Side-chain replacements in a minibinder against an acetyltransferase

Acetyltransferase target: MGKLLGRLLRVLAWLAPIYQFRASVYRKCGVKIGKGVYMGYLVMIDGEYPEFIEIHDWASIGPGVKIMAHSGASPYHQRRRIFHEGPKKVVIGRGAWLAAGATILPGVTVGEGAIVAAGAVVGKDVQPLSLVAGNPARMIQKLEPKKD

Starting minibinder: MSAMEQFKKEHAELMSRIDNDEGSSLELLLDVFALVAKYQDEVGNNPEYPEEFNERSSEVNDRFLDNLERRLQ

The predicted pose of the binder on its target:
């Protein structure tokens, strides 16, 4: 019963017109979400292990972003015991920006203020104040505040 | 009255309606959406107020979702 309600609420989050409401739904579902988090449309956050995902204050989650805490094997592989992985914690650091369509794989920490470029697939930790891009994602440059 | 003061007043009224079950779940949901949408440009996107606006928006969203969960149990 709790899982069905959580699944229904996630559909509501996909379509809700207010980003604060989309974030509130995932928080209600068990994702640890800090204050000021922007949540775009059609964000997919791991439905089986939401408690393994932390999104810290001021992070910006672009539309179509996918955040996964686990990799489920296909029925074929599960039946044959070929692939077994448990959930791994994912952390989206304070003020990090996940641009549209990025994918965050299990076990990744995205450092404070890092930028994950649109469509990137991130399988390794991202250093704070770094821009990463591509599939697999790799560091493009460090981000430095401009001097006044 | 400033836009932020108007938002706070309407926010408090909607919080009270949710707490007192004044309206169907659909009516309350649409009112939550309307409240935040009405003030997003003037208050939410104003650099002077954005933290408080987002915090209050999250508060009314959470209160509605808690109410919805109770009604569905």
């Amino acid at each position: 019963m709790g899982k069905l309600l959580g699944r229904l609420l996630r559909v509501l989050a996909w379509l809700a017109p207010i980003y604060q409401f989309r974030a509130s739904v995932y928080r209600k579902c068990g994702v640890k979400i800090g204050k000021g988090v922007y949540m775009g449309y059609l964000v997919m956050i791991d439905g089986e292990y939401p408690e393994f995902i932390e999104i810290h204050d001021w992070a910006s989650i672009g539309p179509g972003v996918k955040i996964m805490a686990h990799s489920g094997a296909s029925p074929y592989h599960q039946r044959r015991r070929i692939f077994h992985e448990g959930p791994k914690k994912v952390v989206i650091g304070r003020g990090a920006w996940l641009a549209a369509g990025a994918t965050i794989l299990p076990g990744v920490t995205v450092g404070e203020g890092a930028i994950v470029a649109a469509g990137a697939v991130v399988g390794k930790d991202v250093q704070p104040l770094s821009l990463v891009a591509g599939n697999p994602a790799r560091m493009i440059q460090k981000l430095e505040p401009k001097k006044d | 009255m400033s836009a932020m003061e108007q938002f706070k007043k309407e926010h408090a009224e909607l919080m009270s309606r949710i707490d007192n079950d004044e309206g169907s779940s659909l009516e309350l949901l649409l009112d939550v959406f309307a409240l935040v949408a009405k003030y997003q440009d003037e208050v939410g996107n104003n650099p002077e107020y954005p933290e408080e606006f987002n915090e209050r928006s999250s508060e009314v969203n959470d209160r509605f979702l808690d109410n919805l969960e109770r009604r569905l149990q």

All structures and effects described here are model predictions, with no experimental test behind them.

The first variant, F53R, replaced a phenylalanine in the binder's third helix that only grazed target Q20. It was predicted to bind worse than the starting design, which remained the current lead. No reliable pose emerged for the arginine, so contacts cannot explain the loss.

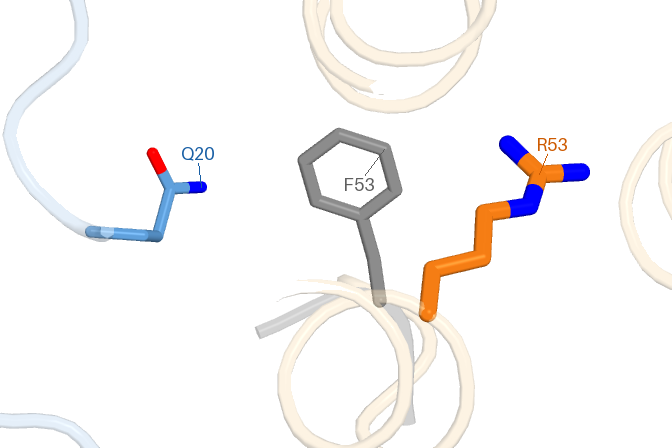
Binder F53R near target Q20, with the old side chain in gray, the new one in orange and target residues in blue. Here and below, any dashes link polar atoms that lie close in one sampled model; a bond that most other predictions lack is treated as absent in the text.

L72W changed a leucine near the end of the same helix that made marginal contact with target L5. The calculation favored it, and it became the current lead. The tryptophan lay against target L4, L5 and L8, while binder L65 gained contact with target L9 and binder E69 with target M1. The broad ring probably covered hydrophobic surface beyond the leucine's reach.

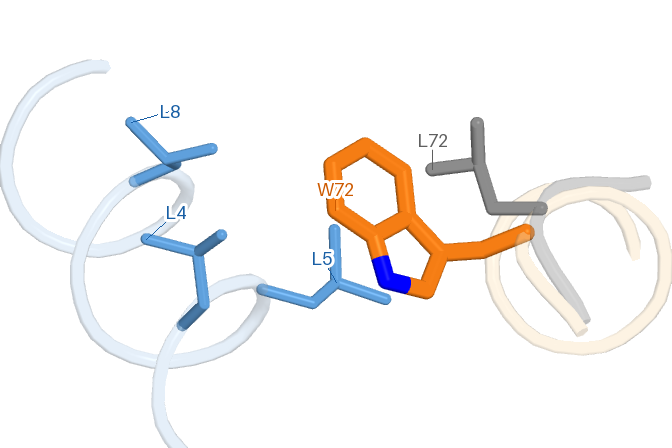
Binder L72W with target L4, L5 and L8.

S57A removed the hydroxyl from a third-helix serine resting against target Q20. This brought a predicted gain and was carried forward. Alanine kept the same contact, so the benefit may have come from its stronger helix preference, or from no longer burying a hydroxyl that had no hydrogen-bond partner on the target.

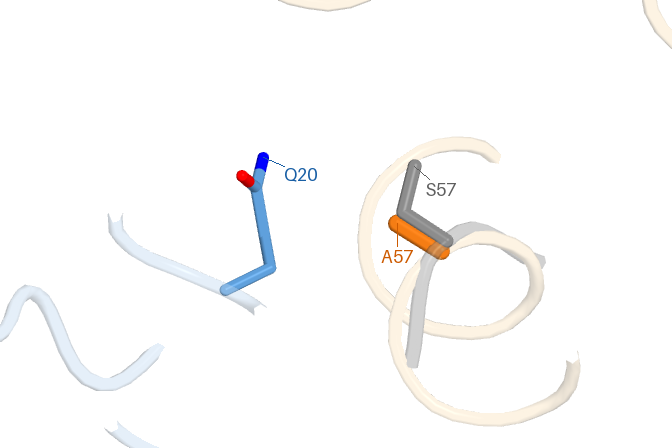
Binder S57A beside target Q20.

One turn along, N61S shortened an asparagine that hydrogen-bonded to the backbone of target Q20 and touched target F21 and S24. The variant was predicted to bind better and took over as the current lead. Serine retained only the F21 contact. Space may be tight enough here that a smaller side chain was worth more than the hydrogen bond.

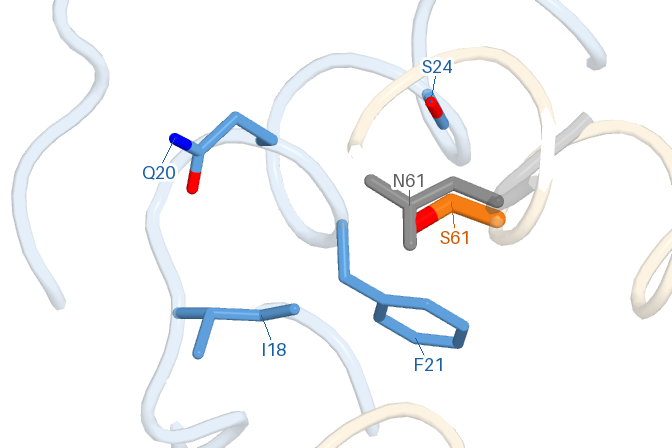
Binder N61S with target I18, Q20, F21 and S24.

N54D/E69I altered both ends of the third helix. Binder N54 had hydrogen-bonded to target Y19 and Q20, while binder E69 had touched target M1, L5 and K28, with a hydrogen bond to the M1 backbone and a salt bridge to K28. Together the replacements gave a predicted gain, and both were kept. The aspartate preserved the hydrogen bonds and added packing against Y19. The isoleucine gave up the polar interactions but stayed against M1 and L5, plausibly suiting those nonpolar neighbors, and binder D62 gained contact with target K28. Neither replacement was tried alone, so the credit cannot be divided.

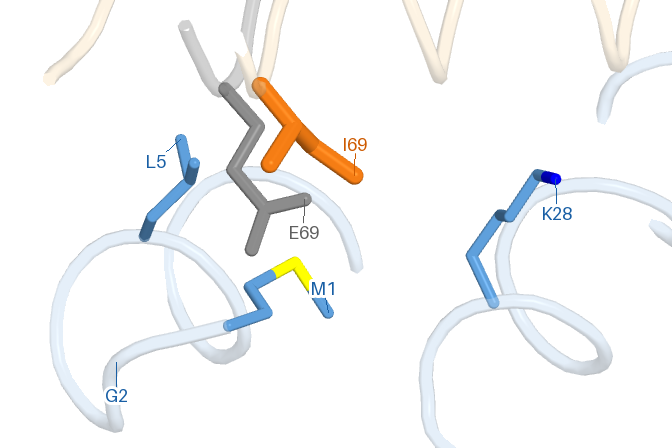
Binder E69I with target M1, G2, L5 and K28.

D66Y replaced a third-helix aspartate that formed a salt bridge with target K28. The predicted loss was large, and aspartate stayed. Tyrosine merely brushed the lysine. Although binder I69 picked up contact with K28, binder D62 lost it, and binder W72 parted from target L8. Removing the lysine's charge partner was the likely main cost.

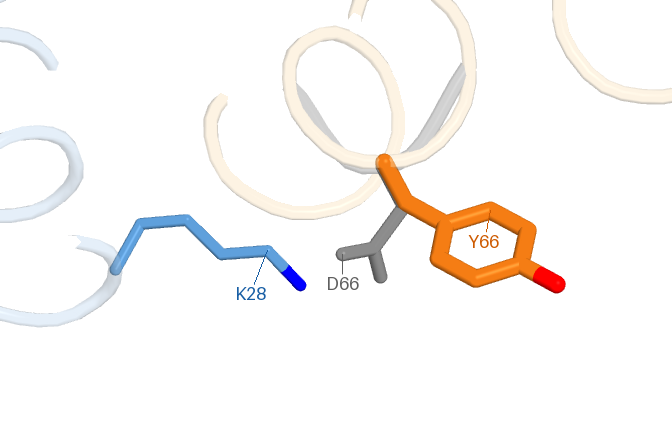
Binder D66Y beside target K28.

S58Q lengthened a serine in the middle of that helix that lightly touched target Q20 and S24. The calculation disfavored it, leaving the current lead unchanged. Glutamine reached target R27 and hydrogen-bonded to it, but the salt bridge that binder E51 made with target K35 in the lead disappeared. Accommodating the longer side chain may have shifted the helix.

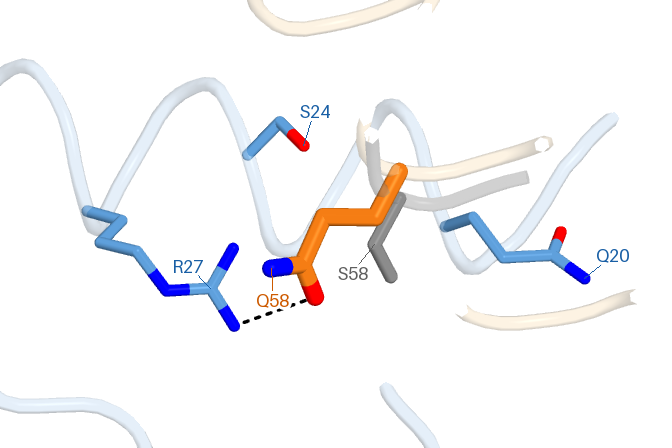
Binder S58Q with target Q20, S24 and R27.

L65V trimmed a third-helix leucine nestled among target L9, F21, S24, V25 and K28. This variant was predicted to bind worse and was set aside. Valine reached only F21 and K28. Nearby binder residues made new contacts, including I69 with target L9, while binder Q40 lost its hydrogen bond to target Q20. The shorter, beta-branched side chain probably left the hydrophobic site underfilled.

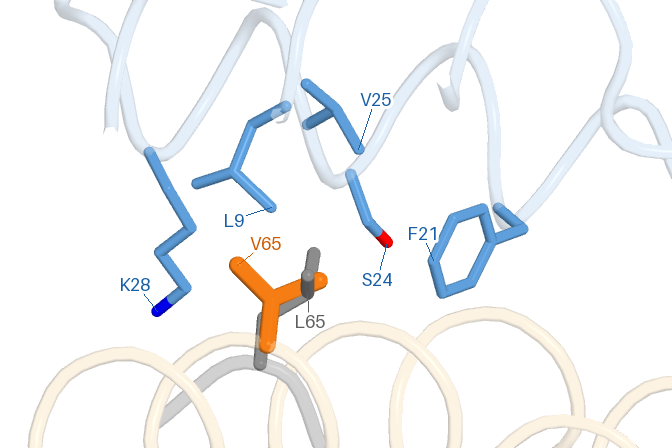
Binder L65V among target L9, F21, S24, V25 and K28.

E51V replaced the glutamate early in the third helix that paired with target K35 and leaned on target W58. Predicted binding was essentially unchanged, and the current lead stood. Valine kept the W58 contact without the salt bridge, suggesting that this charge pair contributed little overall.

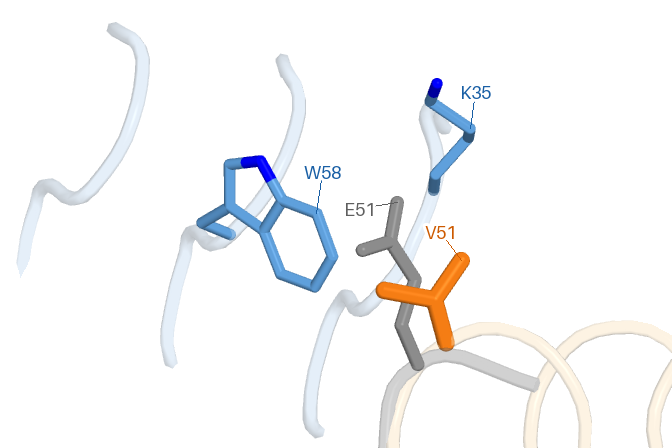
Binder E51V with target K35 and W58.

S58P returned to the binder serine that skimmed target Q20 and S24. The result was a predicted loss, so serine was retained. Proline sat against Q20, but binder D54 lost its hydrogen bonds to target Y19 and Q20 and touched target W58 in place of binder E51. Proline cannot donate a backbone hydrogen bond and probably distorted the helix.

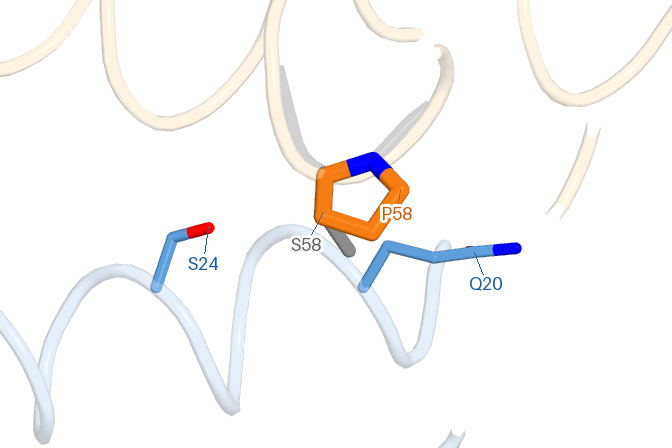
Binder S58P with target Q20 and S24.

E51L put leucine in place of the binder glutamate contacting target K35 and W58. The calculation neither favored nor disfavored it, and it was not adopted. Like valine, leucine kept only the W58 contact, again suggesting that the salt bridge was dispensable.

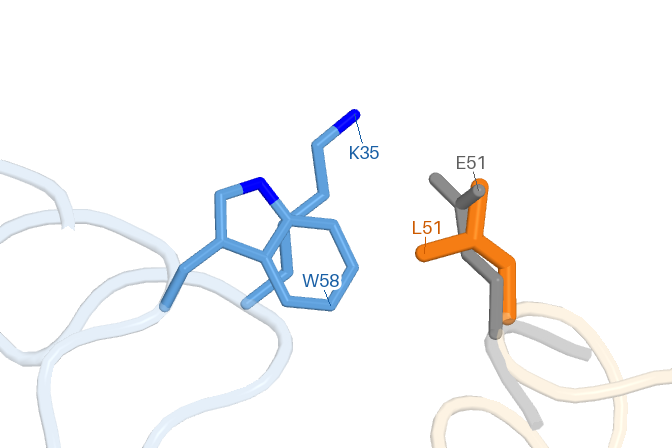
Binder E51L with target K35 and W58.

D54H exchanged the binder aspartate that hydrogen-bonded to target Y19 and Q20 and rested against Y19. It was predicted to bind worse and was dropped. Histidine made the same contacts, though the hydrogen bond between binder Q40 and target Q20 was lost. The contacts do not settle the cause, but the bulkier ring may have fitted less comfortably.

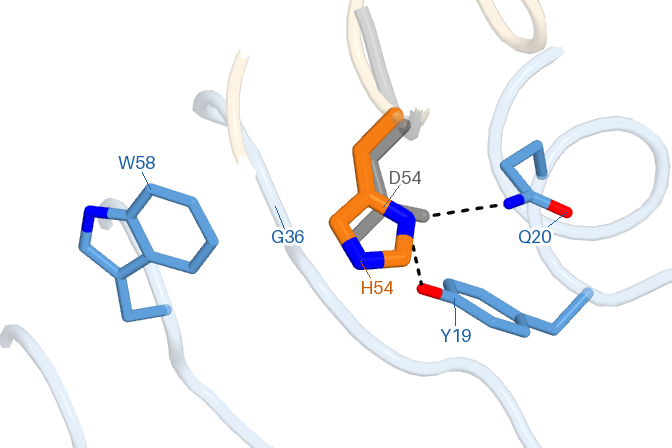
Binder D54H with target Y19, Q20, G36 and W58.

A37L/E48K combined a replacement in the binder's second helix, where alanine scarcely reached target I18, with one at a loop glutamate that had no lasting target contact. The pair left predicted binding about the same, and neither was kept. Leucine settled against target P17 and I18, the lysine stayed clear of the target, and binder Q40 lost its bond to target Q20. The extra packing may have been minor or offset by other changes.

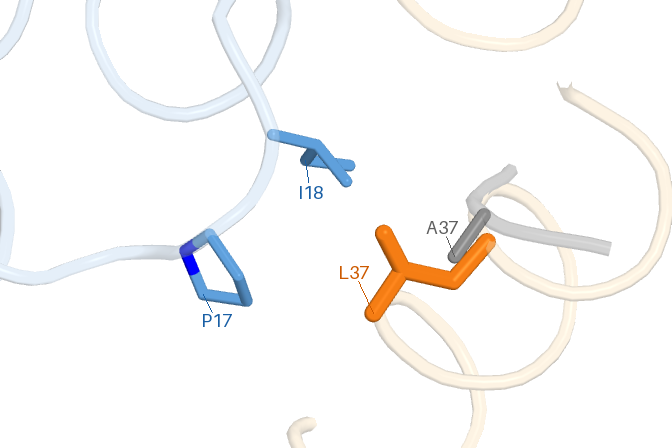
Binder A37L with target P17 and I18.

D54S shortened the binder aspartate engaged with target Y19 and Q20. There was no clear predicted gain or loss, so aspartate remained. Serine kept only the hydrogen bond to Y19, binder I69 gained contact with target K28, and the bond from binder Q40 to target Q20 again vanished. A negative charge therefore seemed unnecessary at position 54, and losing the Q40 bond was unlikely to explain the histidine result by itself.

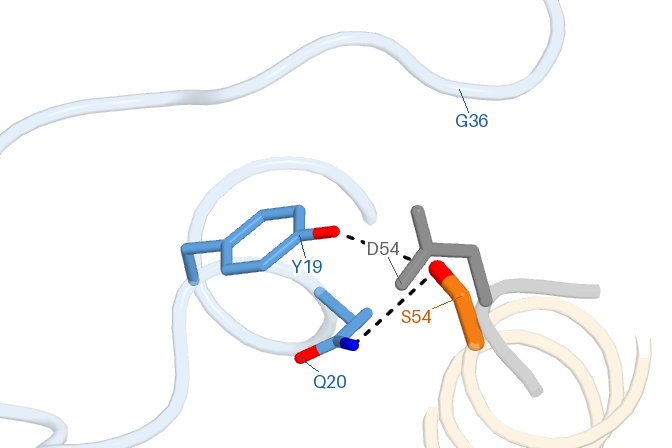
Binder D54S with target Y19, Q20 and G36.

E55W replaced a third-helix glutamate in faint contact with target K35. It was disfavored by the calculation and discarded. Tryptophan found no stable contact with the target, and the bond between binder Q40 and target Q20 was absent. The variant may have traded a weak attraction to the lysine for an exposed hydrophobic ring.

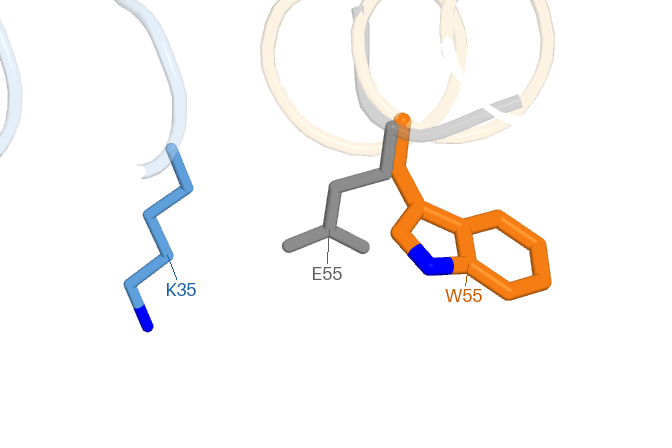
Binder E55W near target K35.

S61I enlarged the binder serine lying against target F21. It was predicted to bind far worse, and serine stayed. Isoleucine touched target Q20 and S24 as well as F21, but binder D62 lost its salt bridge to target R27. Together with the earlier preference for serine over asparagine, this suggested that bulk here pushes the helix out of its best position.

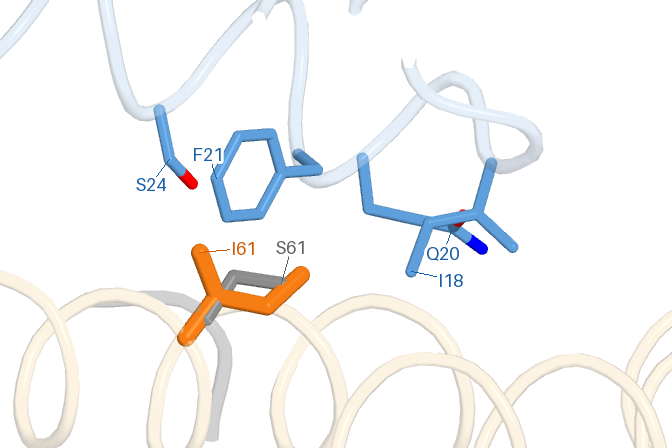
Binder S61I with target I18, Q20, F21 and S24.

K9Q/A37L changed a first-helix binder lysine with no persistent target contact, along with the alanine at the edge of target I18. Predicted binding stayed about level, and the current lead was retained. The glutamine did not engage the target, the leucine again met target P17 and I18, and binder Q40 lost its bond to target Q20. In neither pairing did the added packing at position 37 yield a net predicted gain.

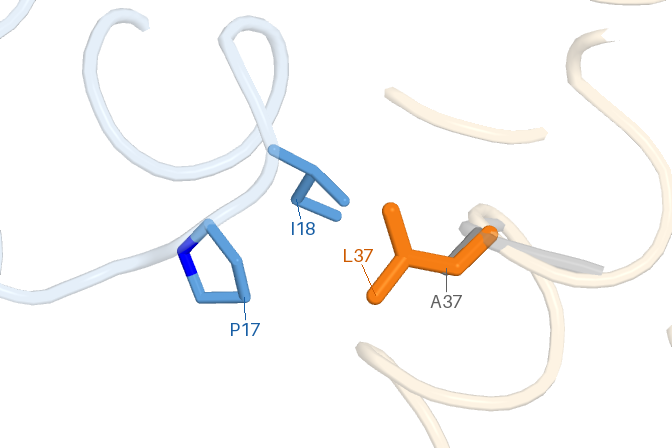
Binder A37L, from the K9Q/A37L variant, with target P17 and I18.

The best design overall was N54D/S57A/N61S/E69I/L72W. It was predicted to bind far better than the starting minibinder, and its interface was modelled with confidence.

Final minibinder: MSAMEQFKKEHAELMSRIDNDEGSSLELLLDVFALVAKYQDEVGNNPEYPEEFDERASEVSDRFLDNLIRRWQ

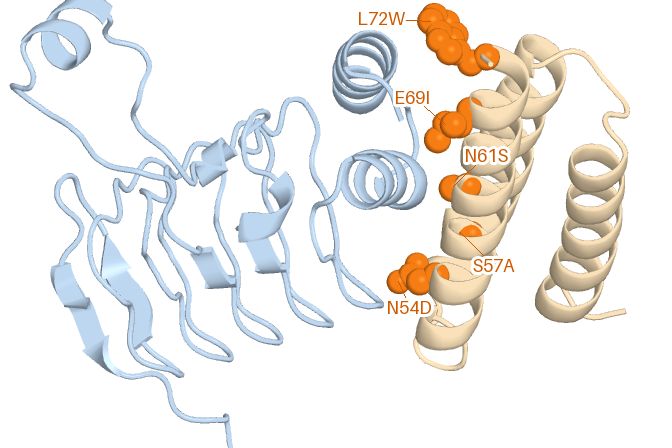
The final complex, with the target in pale blue, the binder in pale orange and side chains that differ from the start as orange spheres.

For this target, the predictions favor broad hydrophobic coverage from the binder's second and third helices. Binder L29, F33, V36 and F64, none of which was varied, together covered target L12, A16, P17, I18 and F21. Binder position 65 preferred leucine to valine in the site around target L9, F21 and V25. Position 72 suited a large aromatic ring, which ended up against target L5 and L8, and isoleucine at 69 lay against target M1 and L5, though it was only assessed as part of a pair.

Where the third helix passes target Q20 and F21, the predictions favor small side chains: alanine at binder position 57 and serine at 58 and 61. Position 54 accepted a compact hydrogen-bonding residue, aspartate or serine, facing target Y19. Acidic binder residues D62 and D66 matched target R27 and K28, whereas position 51 tolerated nonpolar side chains against target W58.

The changes to avoid, by these calculations, are above all bulk at binder position 61 and tyrosine in place of the acid at 66, followed by arginine at 53, histidine at 54, tryptophan at 55, glutamine or proline at 58 and valine at 65. Added contacts were a poor guide on their own, since several variants touched more of the target at the replaced position and were still predicted to bind no better.